# Substitutions in a minibinder against an anti-sigma factor antagonist

The target is an anti-sigma factor antagonist from Candidatus Omnitrophota.

Target sequence: MHVAITEHSGVTVINIKGDIDINNSPEMKKFFDQVVREKRDKVLINLELVDYVDSSGLATLVEIYKKLRVYGGKLKLAKLSLKVKGLFEITKLNKLFDIVETESELYNFS

Starting binder sequence: SSAPKQTSAEFIAEIEAFEKEFTEEEVREKVAVNGEKFLKETAERLASLIAEYKKAGIDESSPEGAKAYDKLLNVLEVMLKIAGEYEKKEANQ

The predicted pose of the binder on its target:
């Protein structure tokens, strides 16, 4: 798993490549905690290159959402693959998270 | 409307009782006994509470409303964490 943090139009973008599972969720959490520590107010997690997420990975996504809420930060998840989108639908997490697909949606945190 | 709905205060109290029932230690103990069945039943109840929260007309920006939602997220996070541990045990067998 590889994580890169970039900036676009005042939005903090967390780019993840590879599977997210119990073995690497702690590494991903370190990047998430950095973003929260810096109190970034607009966070986009780009999942375009992620084909698999287990329950531990989902817990880590819920954790950053909770931590952002403490200071009014906003979270989007972007570009879910068909497999990951199916997981979110089965778990009902698609109703919890703001999930976006198109370029026009990515950076508008209004 | 012929029947009174649950008040926001009563519903917030229900959420608080739910969170107190599902500490990390309690969830681990119950997963050890009932495994996947416990996780599924609790996930369904949690999903129902989240849906009711969104329907209840609770002011999400109020301290009480925001705190209640955070309690639901606390349980969700604990459930997913322990489900991930359970999935790892299943994969190793």

All structures and effects on binding are computational predictions rather than measurements.

## Step 1. L73S, E77Y, E85K, K88I

Combining L73S, E77Y, E85K and K88I gives far lower predicted affinity than the starting design, which remains the current lead. Binder Leu73 originally rests against target Tyr65, Lys66 and Leu96, and binder Glu77 pairs with that lysine's charge. Losing these contacts may matter, but the variant has no reliable pose to interpret.

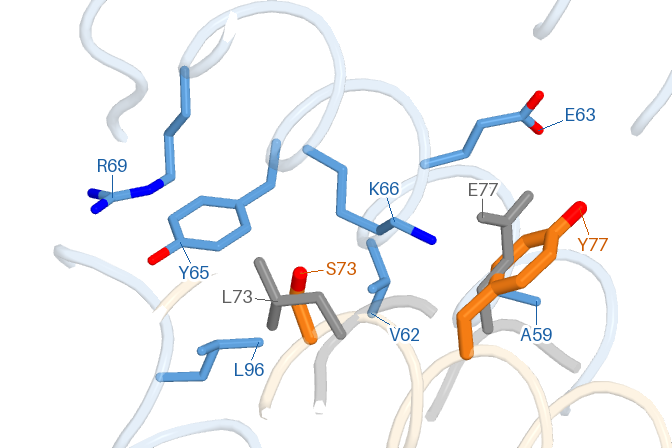
L73S and E77Y near target Tyr65, Lys66 and Leu96, with old side chains gray, new ones orange and target residues blue. Only one of the repeated predictions is pictured each time, with dashes for its possible hydrogen bonds; a bond that most other predictions lack is treated as absent in the text.

## Step 2. E87R

E87R comes out behind in the prediction. Binder Glu87 hydrogen-bonds to both the side chain and backbone of target Ser55. Arginine removes a like-charge pairing with target Asp54 but loses the backbone bond, suggesting that fit matters more here than charge.

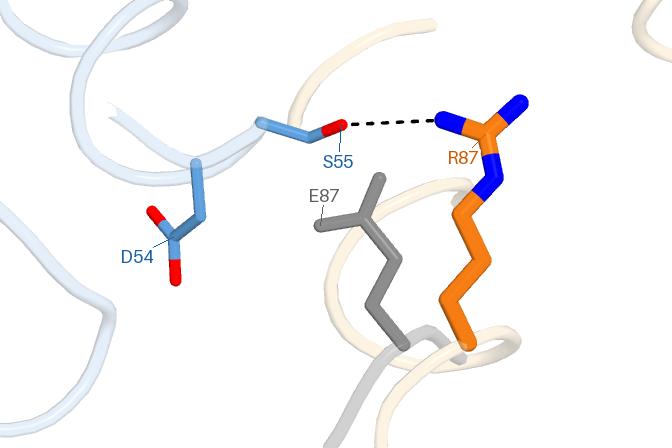
E87R beside target Asp54 and Ser55.

## Step 3. L76D

With L76D, predicted affinity is lower. The binder's leucine in helix 4 lies against target Val62 and Leu93, which aspartate only grazes. A carboxylate is probably costly to bury on this nonpolar surface.

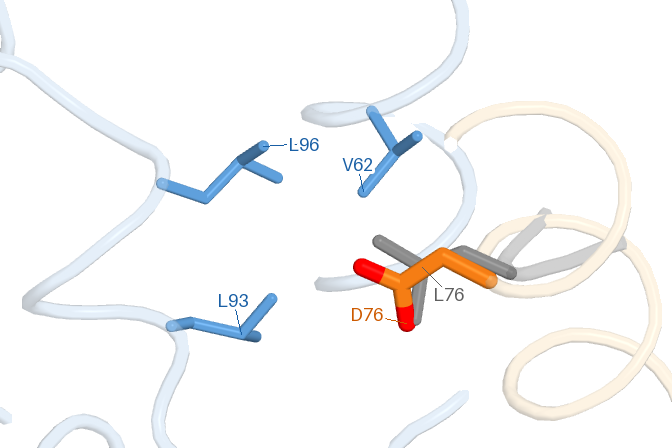
L76D with target Val62, Leu93 and Leu96.

## Step 4. L80Y

L80Y comes out ahead in the prediction and becomes the current lead. Tyrosine keeps the contacts with target Ser55, Leu58 and Ala59 and also reaches Leu93, taking over from binder Leu76. The larger ring plausibly covers this patch better. Binder Ile50 also gains packing against target Lys92.

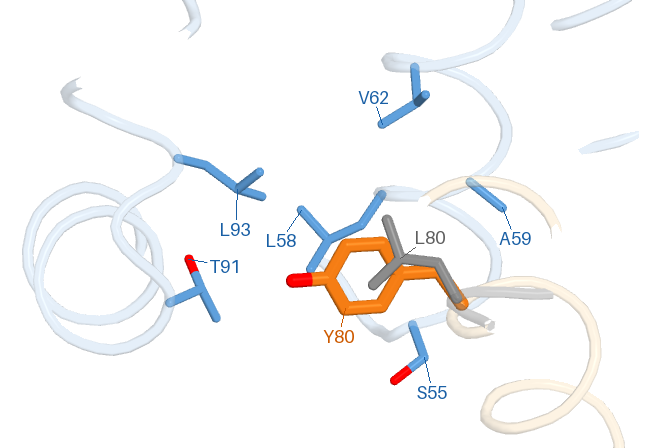
L80Y among target Ser55, Leu58, Ala59 and Leu93.

## Step 5. Y69F

Y69F leaves predicted affinity about unchanged and is not kept. The ring still lies against target Tyr65, Arg69 and Leu96, while hydrogen bonds to Tyr65 and the Leu96 backbone disappear. The hydroxyl therefore seems to add little.

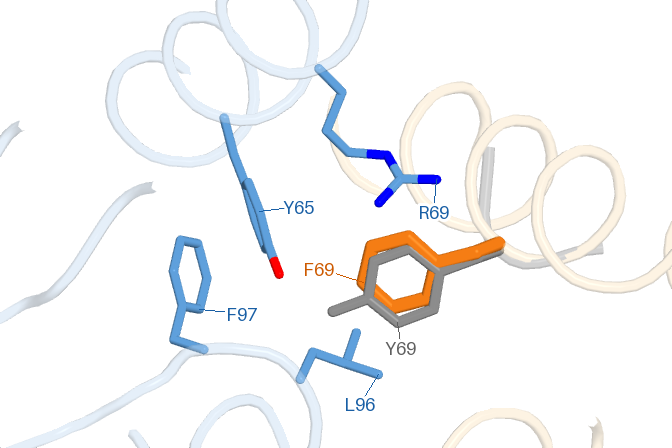
Y69F beside target Tyr65, Arg69 and Leu96.

## Step 6. K54R

After K54R, predicted affinity is far lower. This helix 3 lysine lies along target Lys95, whereas arginine hydrogen-bonds to the backbone of target Lys95 and Leu96. Meanwhile, binder Ile50 loses its packing on target Lys92, and binder Tyr69 its bond to target Leu96. Arginine may form its bonds at its neighbors' expense.

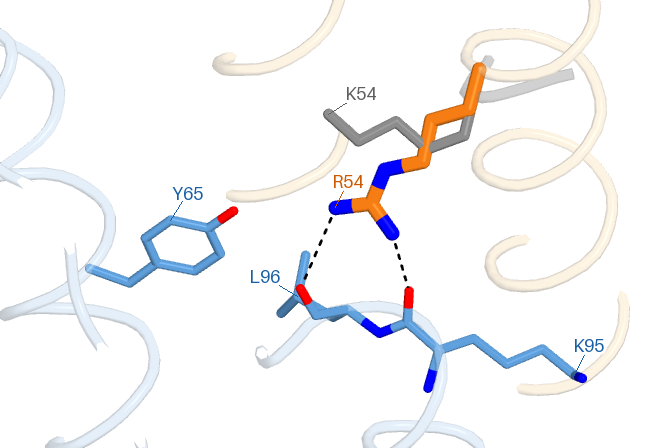
K54R near target Lys95 and Leu96, with the old binder superimposed on the new pose.

## Step 7. Y69F, D70N, L72R, N74H

Together, Y69F, D70N, L72R and N74H fall far behind in the prediction. Binder Asp70's salt bridge to target Arg69 is lost, as is binder Asn74's hydrogen bond to target Lys66, although the new Asn70 engages that lysine. Binder Arg72 finds no stable partner. Since Y69F alone is neutral, the other substitutions or their combination probably carry the cost.

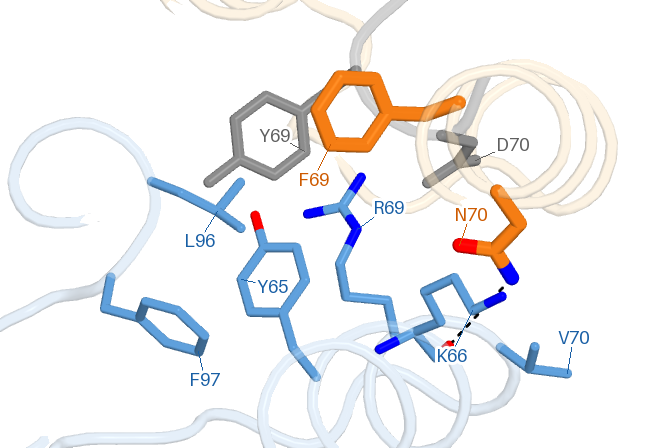
Y69F and D70N near target Tyr65, Lys66 and Arg69.

## Step 8. F38Y, Y53F, Y69F, M79A

With F38Y, Y53F, Y69F and M79A, predicted affinity is higher, and all four join L80Y in the current lead. Binder Phe69 keeps its ring contacts, Phe53 brushes target Leu96, and binder Tyr80 now reaches target Val62. Binder positions 38 and 79 have no lasting target contact before or after. No single substitution can be credited.

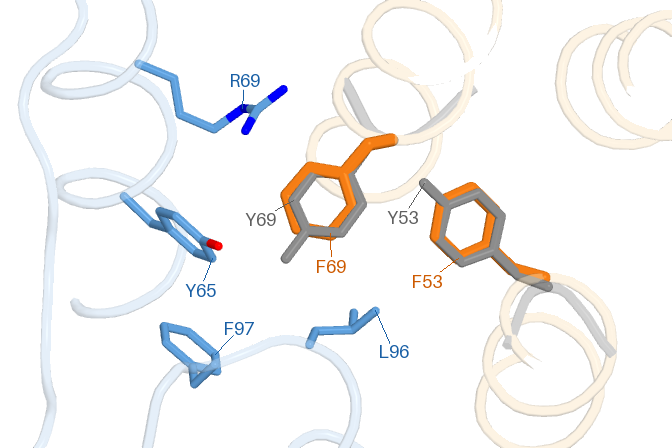
Y69F and Y53F with target Tyr65, Arg69, Leu96 and Phe97.

## Step 9. I50L, F53N, L73M, E77V

The set I50L, F53N, L73M and E77V comes out far behind in the prediction. Binder Met73 preserves leucine's contacts, but Val77 cannot form the salt bridge to target Lys66. Binder Leu50 only skims target Leu96, where isoleucine engages both that residue and target Lys92. Either loss could contribute.

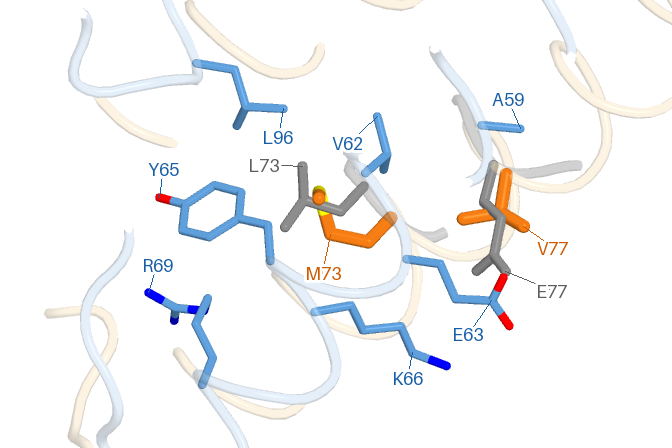
L73M and E77V facing target Val62, Glu63, Tyr65 and Lys66.

## Step 10. V27I

V27I lowers predicted affinity. Neither side chain at this helix 2 position contacts the target consistently, so local contacts offer no explanation. The effect may be indirect, as binder Ala47 and Ile50 lose packing on target Thr91 and Lys92, respectively.

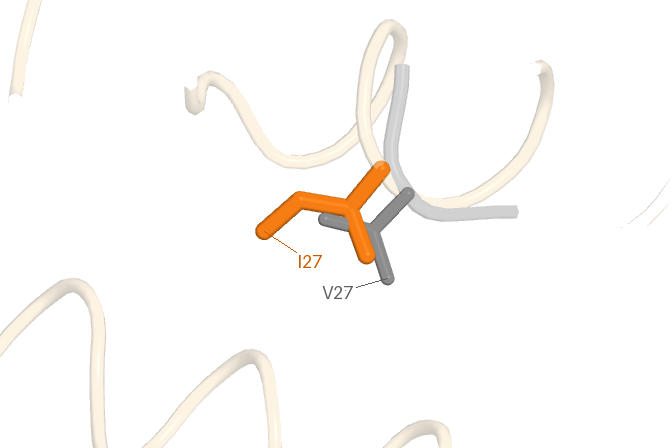
V27I, with no target residue near enough to draw.

## Step 11. K88A

K88A comes out about level in the prediction and is not adopted. Alanine touches target Ile22 as lysine does, so the long, charged side chain appears dispensable.

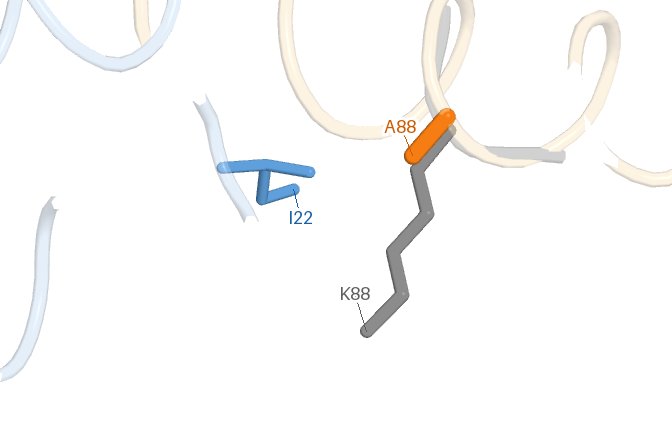
K88A next to target Ile22.

## Step 12. K30Q

For K30Q, predicted affinity is essentially the same, and the current lead stands. Neither lysine nor glutamine engages the target from this site in helix 2.

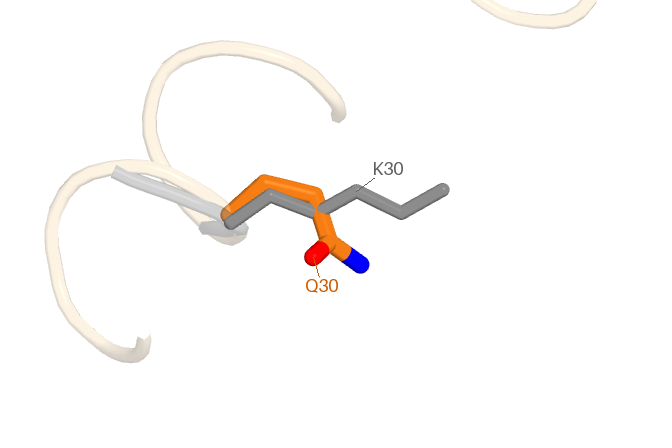
K30Q, with no target residue in drawing range.

## Step 13. A47S, A66L, E77A, K81N

Introducing A47S, A66L, E77A and K81N makes predicted affinity much lower. Binder Ser47 loses target Thr91, and binder Ala77 gives up both the salt bridge to target Lys66 and the surrounding packing. Binder Asn81 gains a hydrogen bond to target Ser55, but the pose shifts and individual effects cannot be separated.

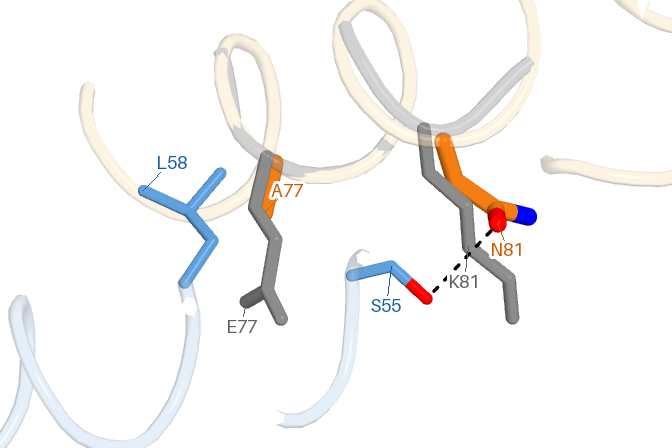
E77A and K81N near target Ser55 and Leu58, with the old binder overlaid on the new pose.

## Step 14. E87F

E87F falls behind the current lead in the prediction. Phenylalanine cannot make glutamate's hydrogen bonds to target Ser55 and settles against target Leu87 and Ile90. The binder moves, and its Ile50 leaves target Lys92 and Leu96, so the new nonpolar contacts apparently fail to repay those lost.

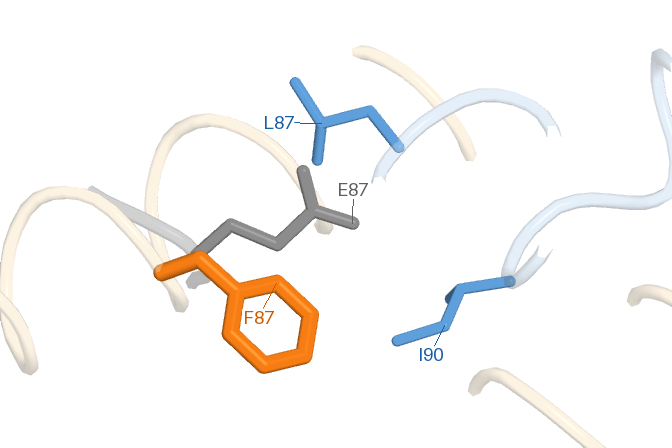
E87F near target Leu87 and Ile90, with the old binder overlaid on the new pose.

## Step 15. L72P

L72P gives far lower predicted affinity. Leucine's contact with target Leu96 vanishes and the binder repositions. Proline lacks a backbone amide hydrogen and probably distorts helix 4, which carries most of the interface.

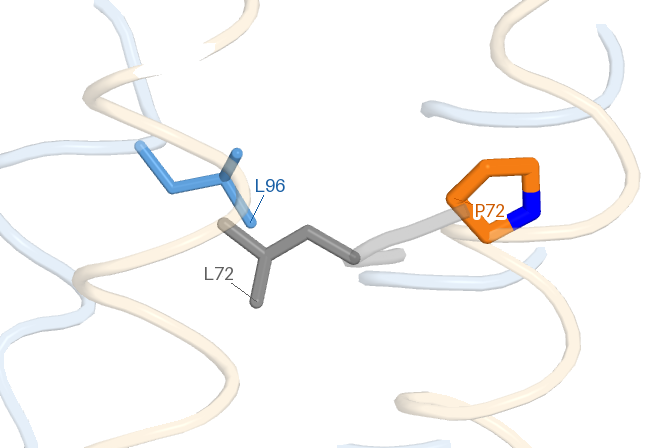
L72P beside target Leu96.

## Step 16. F53Y, F69L, L72F, Y80L

The variant carrying F53Y, F69L, L72F and Y80L ends far behind in the prediction. Binder Leu69 loses target Tyr65 and Leu96, while binder Leu80 loses target Val62 and Leu93. This fits a preference for rings at both sites, although only the leucine–tyrosine exchange at position 80 is isolated, in step 4.

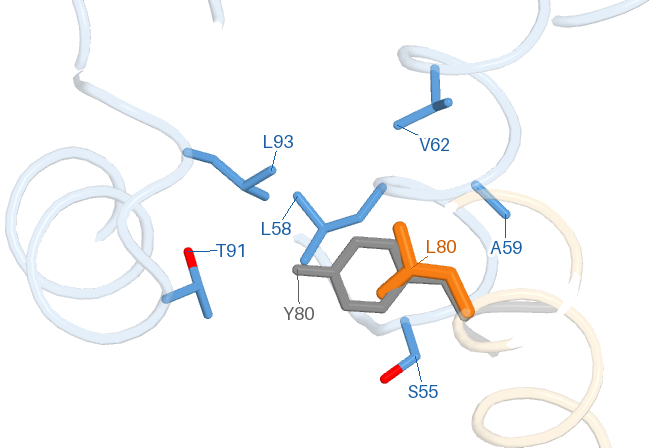
Y80L among target Leu58, Ala59, Val62 and Leu93.

## Step 17. I50V, F69L, L76M, Y80I

With I50V, F69L, L76M and Y80I, predicted affinity is much lower. All four original side chains lie against the target, collectively covering its Val62, Tyr65, Leu93 and Leu96. Shrinking three of them may undermine the fit, but no dependable pose emerges to confirm this.

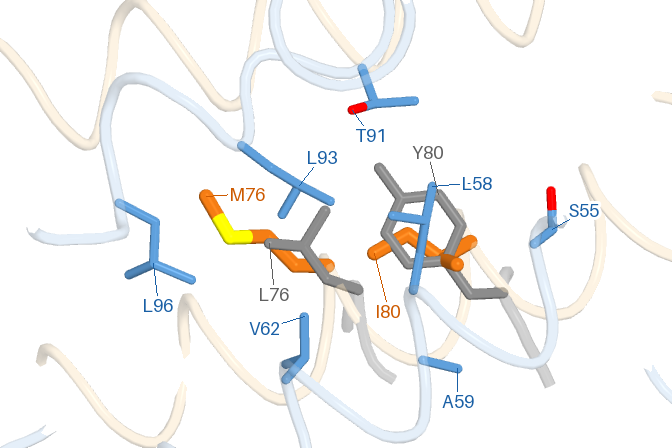
Y80I and L76M near target Leu58, Val62 and Leu93.

## Step 18. E87M

E87M puts the design behind in the prediction. Methionine trades the hydrogen bonds with target Ser55 for contact with target Leu87, and the pose shifts. As with phenylalanine, the likely cost is the loss of a polar anchor.

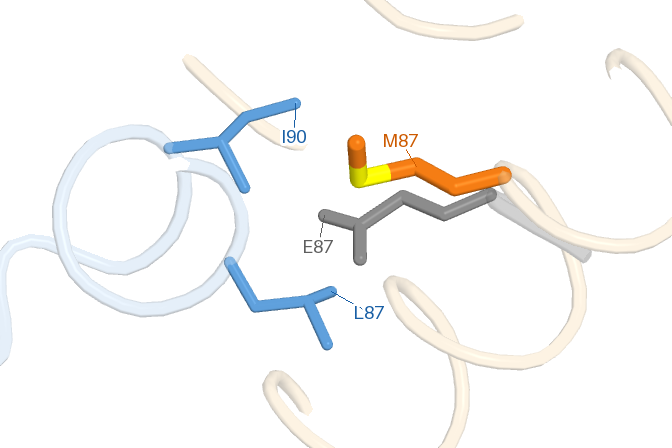
E87M near target Leu87 and Ile90, with the old binder superimposed on the new pose.

## Step 19. F11L

F11L yields higher predicted affinity and is kept. Neither residue at this helix 1 position makes sustained contact with the target. Altered packing within the binder is possible, but the contacts do not explain the gain.

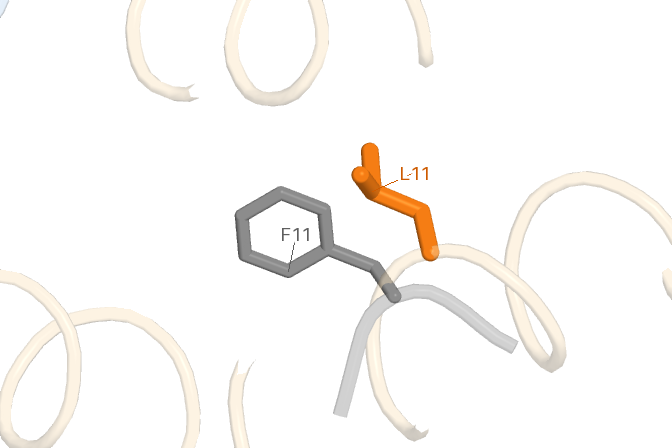
F11L, with no target residue close enough to show.

## Final design and target preferences

The best design carries F11L, F38Y, Y53F, Y69F, M79A and L80Y, and its predicted affinity is far higher than that of the start.

Final binder sequence: SSAPKQTSAELIAEIEAFEKEFTEEEVREKVAVNGEKYLKETAERLASLIAEFKKAGIDESSPEGAKAFDKLLNVLEVAYKIAGEYEKKEANQ

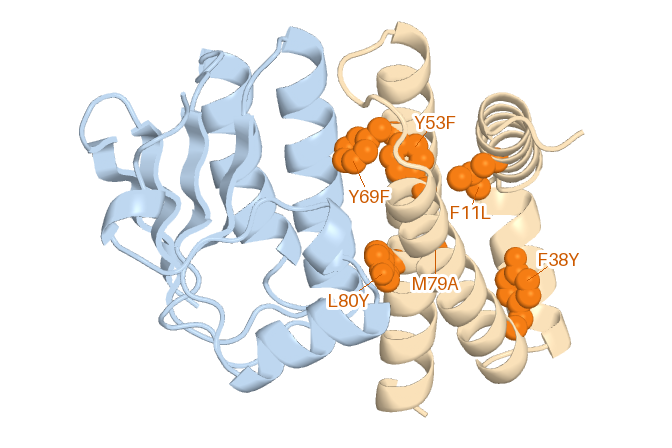
The final complex, with the target pale blue, the binder pale orange and side chains that differ from the start as orange spheres.

The predictions favor a nonpolar face on binder helix 4. Tyrosine is preferred to leucine at position 80, where it spans target Leu58, Ala59, Val62 and Leu93. Binder Leu73 and Leu76 cover target Val62, and either phenylalanine or tyrosine serves at binder position 69. From helix 3, binder Ala47, Ile50 and Lys54 cover target Thr91, Lys92, Lys95 and Leu96.

Around this face, the favored designs keep polar partners: binder Asp70 for target Arg69, binder Asn74 and Glu77 for target Lys66, and binder Glu87 for target Ser55. Of these, only Glu87 is tested alone. Binder positions 30 and 88 tolerate the replacements tried, although distance from the target does not guarantee a neutral result. The predictions argue against aspartate at binder position 76, proline at 72, arginine at 54, and arginine, phenylalanine or methionine at 87.